# Designing a minibinder for a cyclic nucleotide-binding domain

The target is a cyclic nucleotide-binding domain-containing protein from Hyphomicrobiales.

Target sequence: MTIEKCINEYDASEMIFEEGSTGRELFVVLDGKVDIVKNSGADRTVIVTLGKGEFFGEMAVIDGSARSASAVAAIAGTRVMRINHARFVYLVSQQPAFALMIMDALSKRLRASNAVNFRTAAP

Starting binder sequence: DDDFDPIEFVIYVAFFQKGYGSEETLDELYEKVKENMKDPEHKKLFTELYEKIKNGEKLSSEDMDLLIEVLNQ

No experiments stand behind these structures or binding outcomes; all are computed predictions.

## Helix 1 and the residues following it

Problem 1: How would you characterise the impact of the binder substitution G21Y on the bound state?

Solution: It is predicted to be destabilised, so the starting design remains the parent sequence. Loop residue G21 only grazes target M101, and the variant cannot be placed reliably on the target. The loop may need glycine's flexibility or small size.

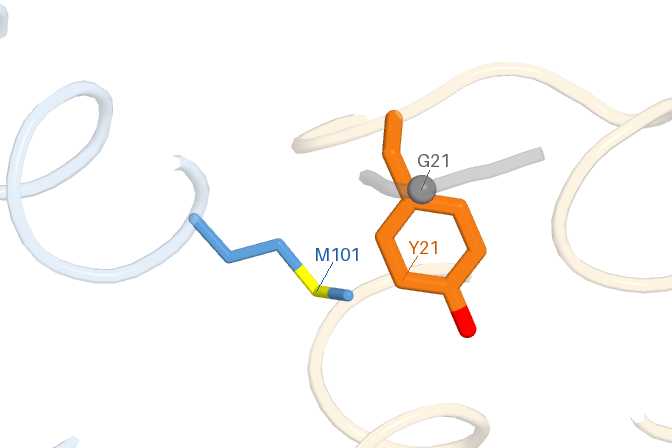
G21Y beside target M101, with the old side chain gray, the new one orange and target residues blue. These views use one predicted model apiece and draw its polar contacts as dashes; only those that persist from model to model count as bonds in the text.

Problem 2: Does I7W with L29Q give better affinity than the parent sequence has?

Solution: No, predicted affinity is poorer. In helix 1, W7 trades target C6 for I83, while Q29 in helix 2 gains a hydrogen bond to target Q95. Binder P6 and E8 lose packing, perhaps displaced by the bulky tryptophan, though either substitution could be responsible.

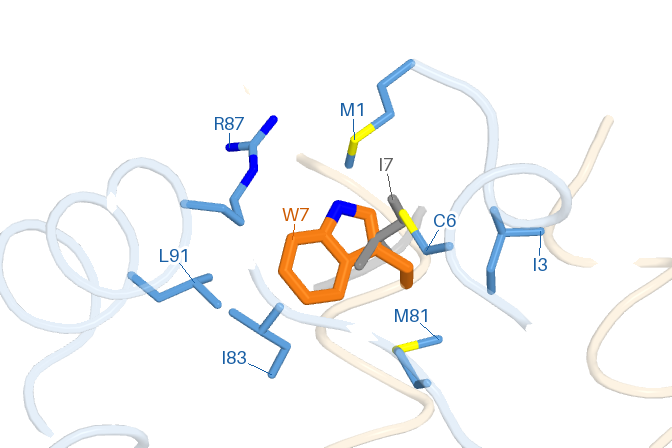
I7W among target M1, I3, C6, M81, I83 and R87.

## Polar and hydrophobic contacts on helices 4 and 1

Problem 3: What would you expect D65S to do to binding strength, if anything?

Solution: It is predicted to strengthen binding, and S65 joins the parent sequence. This helix 4 position exchanges a salt bridge with target R79 for a hydrogen bond. A small neutral side chain may cost less to remove from water.

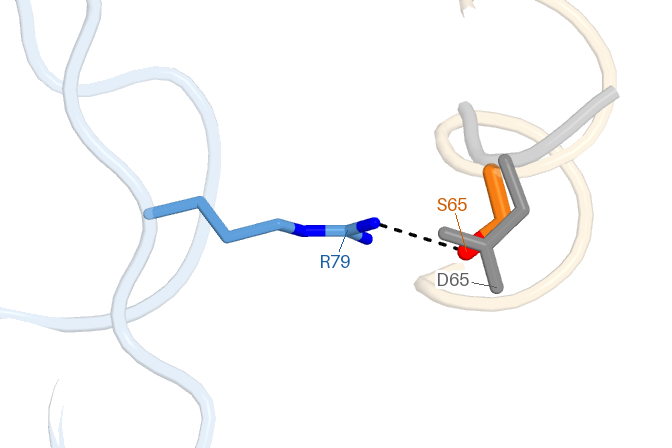
D65S beside target R79.

Problem 4: Would I11T hurt the binder's grip on the target?

Solution: No, modelled binding holds about steady, and the parent sequence keeps I11. Isoleucine reaches from helix 1 to target M81, I83 and F98, whereas threonine retains only F98. The contacts do not explain why this loss is tolerated.

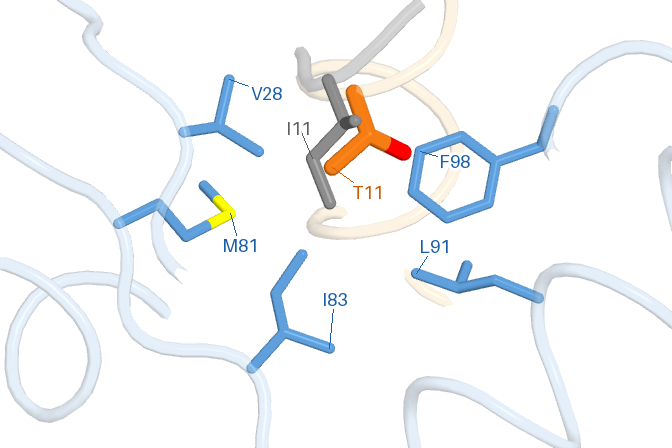
I11T facing target M81, I83 and F98.

Problem 5: How does S61D affect the bound state?

Solution: The computed complex is destabilised. In helix 4, S61 hydrogen-bonds to target D31 and, through its backbone, to target R79. Aspartate gains a salt bridge with target K52 but puts negative charge beside D31, and binder M64 loses contact with R79. Repulsion plausibly outweighs the new attraction.

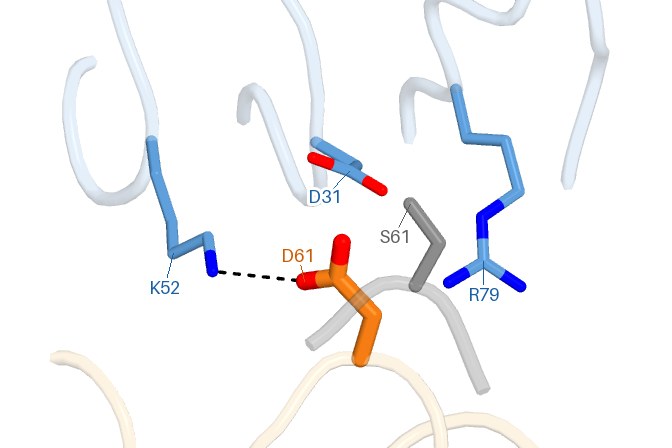
S61D with target D31, K52 and R79.

## Helix 1 and the adjoining loop

Problem 6: Does K18S improve on the affinity of the parent sequence?

Solution: No, poorer affinity is predicted. K18 in helix 1 lies against target G53 and E54, while serine instead hydrogen-bonds to the backbone of target K52. Lysine's length and positive charge probably suit the acidic E54 better.

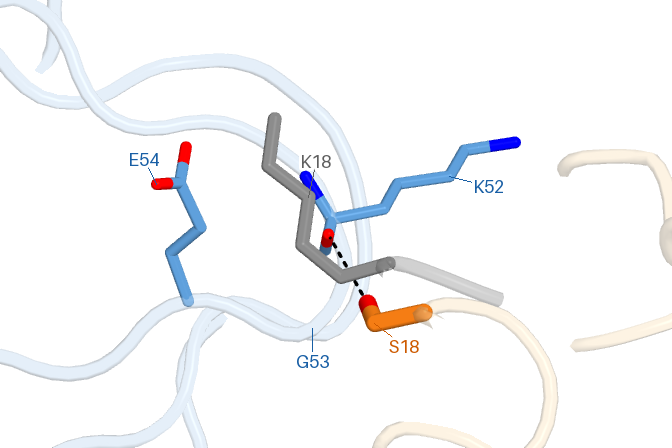
K18S near target K52, G53 and E54.

Problem 7: What would you expect I7M with Y20G to do to binding?

Solution: This step greatly weakens predicted binding. In the parent sequence, I7 nestles among target I3, C6, M81 and R87, and Y20 rests on target M101 and D104. The variant has no dependable bound arrangement. Losing the aromatic ring may matter, but the two effects are not separated.

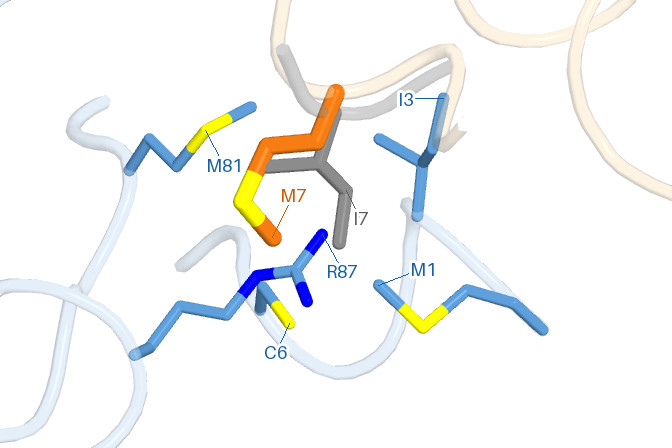
I7M with target I3, C6, M81 and R87.

Problem 8: Would K18E with Y20K hurt the binder's grip?

Solution: Yes, binding is expected to weaken. Position 18 shifts from target G53 and E54 to K52, as charge reversal might encourage. Binder K20 gives up tyrosine's contacts with target M101 and D104, and binder Y12, F15 and M64 also lose packing.

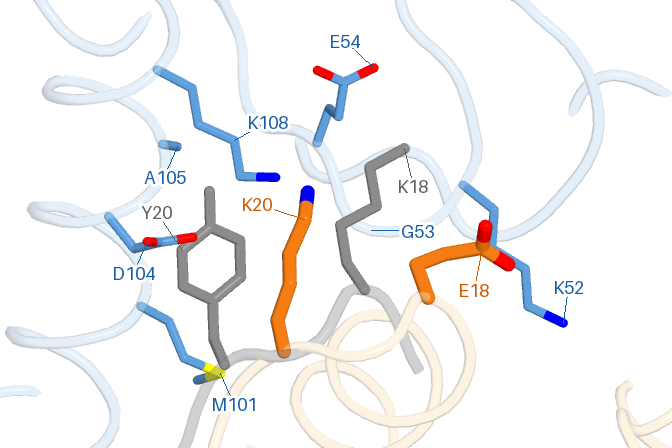
K18E and Y20K near target K52, E54, M101 and D104.

Problem 9: How would you characterise the impact of V10W with Y20H on the bound state?

Solution: It is strongly destabilised in the prediction. Binder V10 fits against target I3, L30 and M81, and the variant yields no trustworthy placement. Tryptophan may be too large there, or histidine may replace Y20 poorly against target M101 and D104.

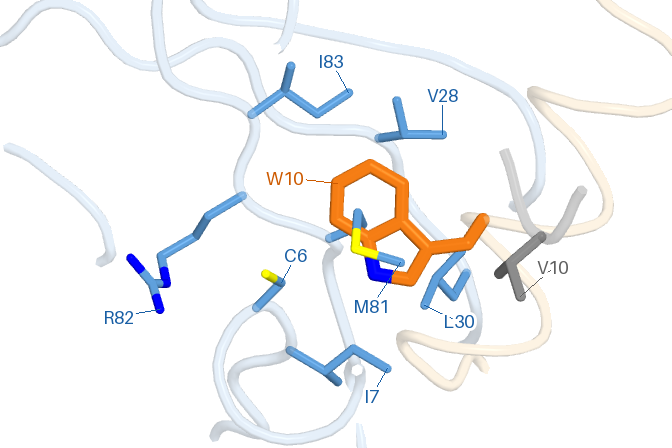
V10W, laid onto the earlier design's pose, near target V28, L30 and M81.

## The target's hydrophobic patch and polar rim

Problem 10: Does F4M with E8F give better affinity than the parent sequence has?

Solution: Yes, predicted affinity is better, and both helix 1 substitutions are kept. F4 has no consistent partner, whereas M4 meets target R87, Y90 and L91. F8 keeps glutamate's contacts with target L91 and F98 and adds Q95, A97 and M101. Fuller coverage of this largely hydrophobic surface seems to outweigh losses that include the salt bridge from binder D5 to target R87.

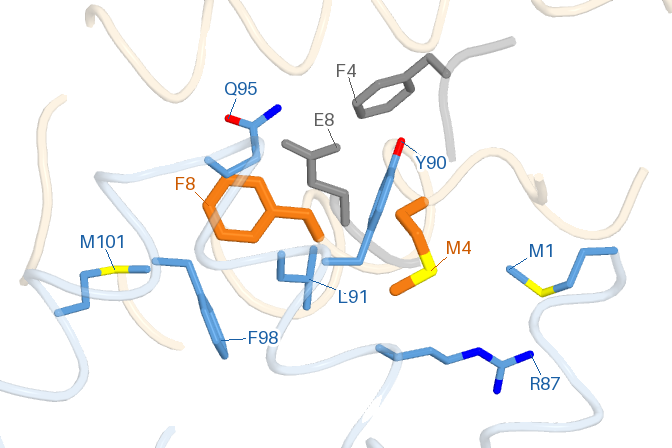
F4M and E8F against target R87, Y90, L91, Q95, F98 and M101.

Problem 11: What would you expect S65E with L71M to do to binding strength?

Solution: They are predicted to weaken it greatly. In helix 4, E65 restores a salt bridge to target R79, while M71 loses leucine's faint contact with target I3. Binder M4 also leaves target R87, Y90 and L91. The result fits step 3's preference for serine over an acid, although L71M may contribute.

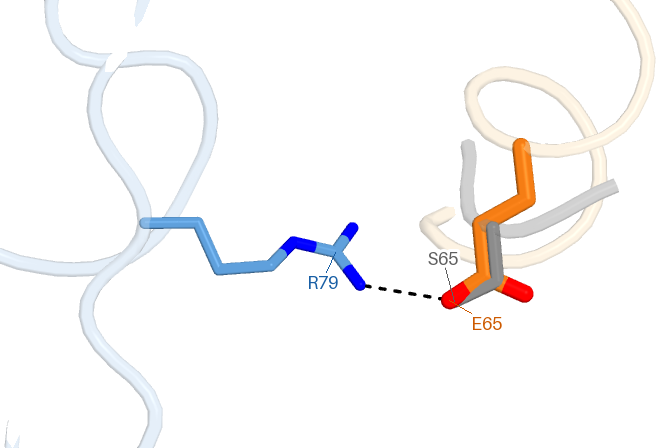
S65E beside target R79.

Problem 12: Would Y12R with S61A hurt the binder's grip?

Solution: Yes, the modelled grip weakens. In helix 1, R12 replaces tyrosine's packing against target M101 with a hydrogen bond to target Q95. A61 keeps the backbone bond to target R79 but has no hydroxyl for target D31. Either loss could matter.

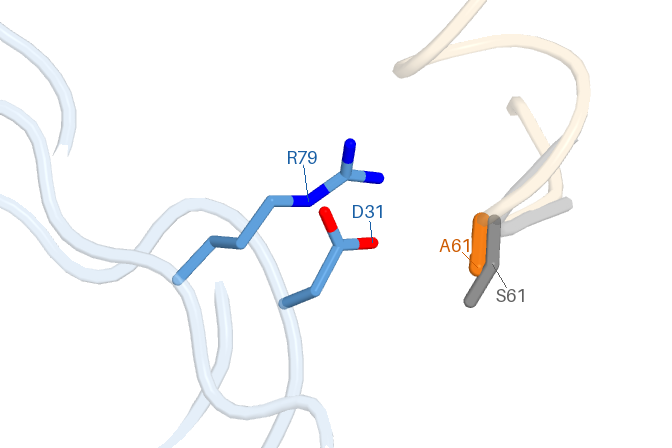
S61A with target D31 and R79.

Problem 13: What impact does F15Y have on the bound state?

Solution: The computed complex is stabilised, and Y15 is carried forward. Phenylalanine in helix 1 touches target V28, F55, M101 and I102. Tyrosine keeps only M101 but hydrogen-bonds to target D104, while binder I11 and A14 gain contacts with target M101 and K52, respectively. A ring bearing a hydroxyl appears to suit this boundary between hydrophobic and charged surface.

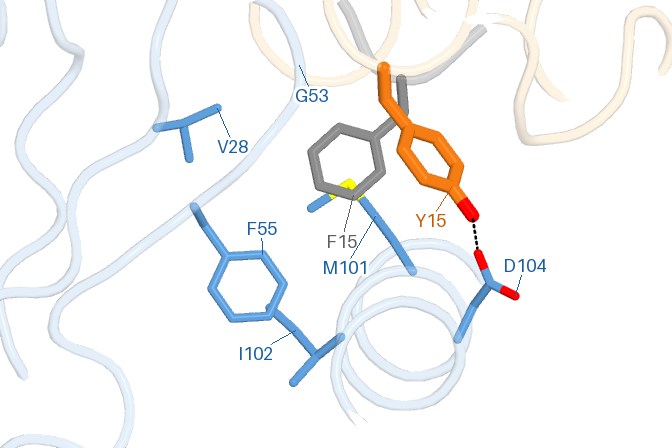
F15Y among target V28, F55, M101, I102 and D104.

## The target's N-terminus and the binder's periphery

Problem 14: Do D3F, I7M, E57I and N72D together improve affinity?

Solution: Yes, predicted affinity improves, and all four enter the parent sequence. Unlike D3, F3 in helix 1 settles against target M1 and R87. M7 keeps target M81 but loses I3, and loop position 57 still has no regular partner. In helix 4, D72 preserves hydrogen bonds to the backbone of target I3 and E4 but loses a further bond to E4. The new aromatic packing may help, though no substitution is isolated.

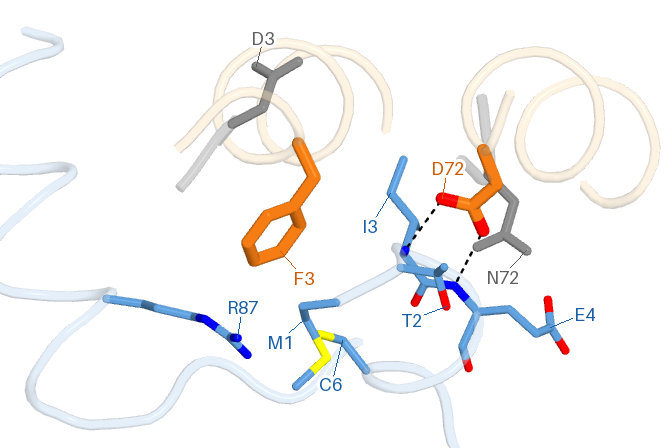
D3F and N72D around target M1, T2, I3, E4 and R87.

Problem 15: What, if anything, would P6K with K58Q do to binding?

Solution: They strengthen modelled binding, and both are retained. Position 6 in helix 1 only brushes target I3 before and after, and loop residue Q58 scarcely reaches target K52. These contacts explain little. The benefit may be indirect, since binder D1, F3 and M7 gain contacts with target Y90, T2 and R87, respectively.

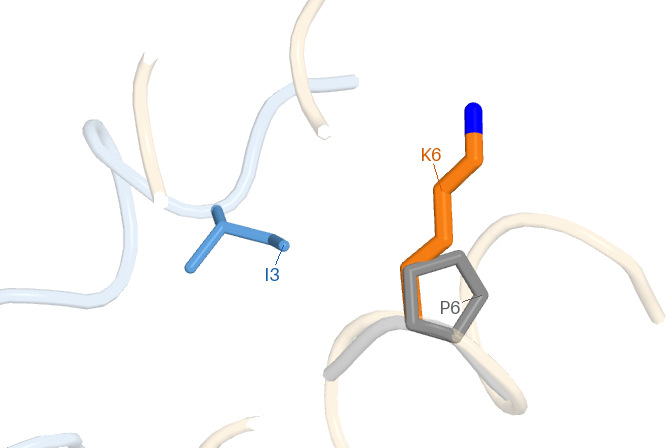
P6K near target I3.

Problem 16: Would H42N with E69K hurt the binder's grip?

Solution: Yes, predicted binding is far weaker. Neither H42 in helix 3 nor E69 in helix 4 consistently touches the target, yet the variant cannot be positioned with confidence. The contacts offer no explanation, though altered folding or overall charge might.

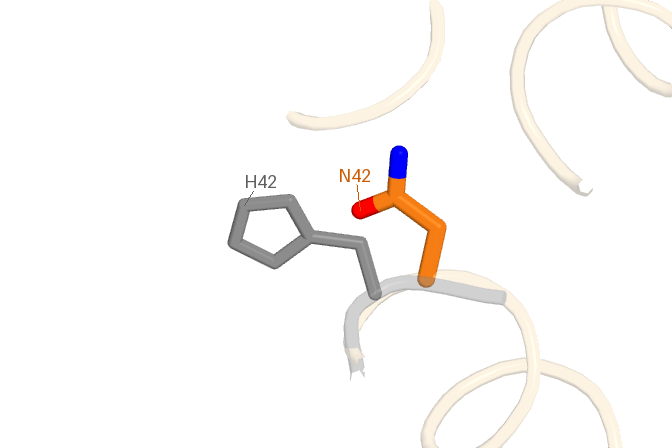
H42N, laid onto the earlier design's pose, with no target residue close enough to draw.

## The whole interface

The best design comes from step 15 and is predicted to bind far better than the start, with a confidently modelled interface. It carries D3F, F4M, P6K, I7M, E8F, F15Y, E57I, K58Q, D65S and N72D.

Final binder sequence: DDFMDKMFFVIYVAYFQKGYGSEETLDELYEKVKENMKDPEHKKLFTELYEKIKNGIQLSSEDMSLLIEVLDQ

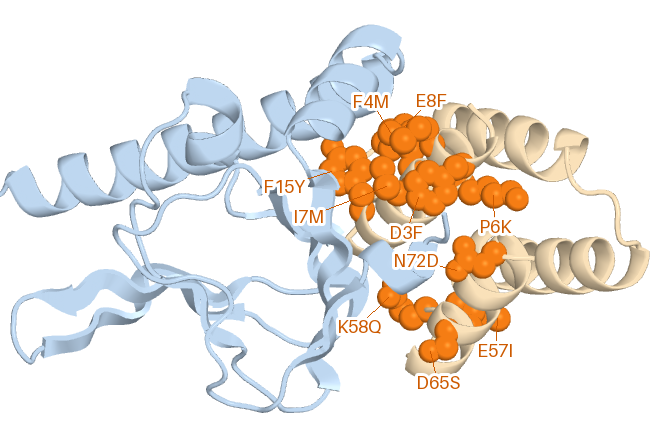
The final complex, with the target pale blue, the binder pale orange and side chains that differ from the start as orange spheres.

The predictions favor a hydrophobic face on binder helix 1. F3, M4 and F8 cover the target around M1, R87, Y90, L91 and F98, while M7, V10 and I11 gather around target M81, with threonine tolerated at 11. Further along, they favor tyrosine at 15 to bond with target D104, lysine at 18 beside target E54, and glycine at 21. Y20 seems worth keeping, although it is only ever replaced alongside another residue.

On helix 4, the predictions favor small, neutral hydrogen-bonding side chains at 61 and 65, facing target D31 and R79. Binder I68 and L71 supply hydrophobic packing against target I3, and D72 bonds to the target's N-terminal backbone.

They disfavor acids at binder positions 61 and 65, even when these form salt bridges. With less certainty, because the substitutions come in pairs, they also disfavor tryptophan at 7 or 10 and arginine at 12. H42N with E69K is likewise disfavored, a reminder that positions without direct contacts are not necessarily free to change.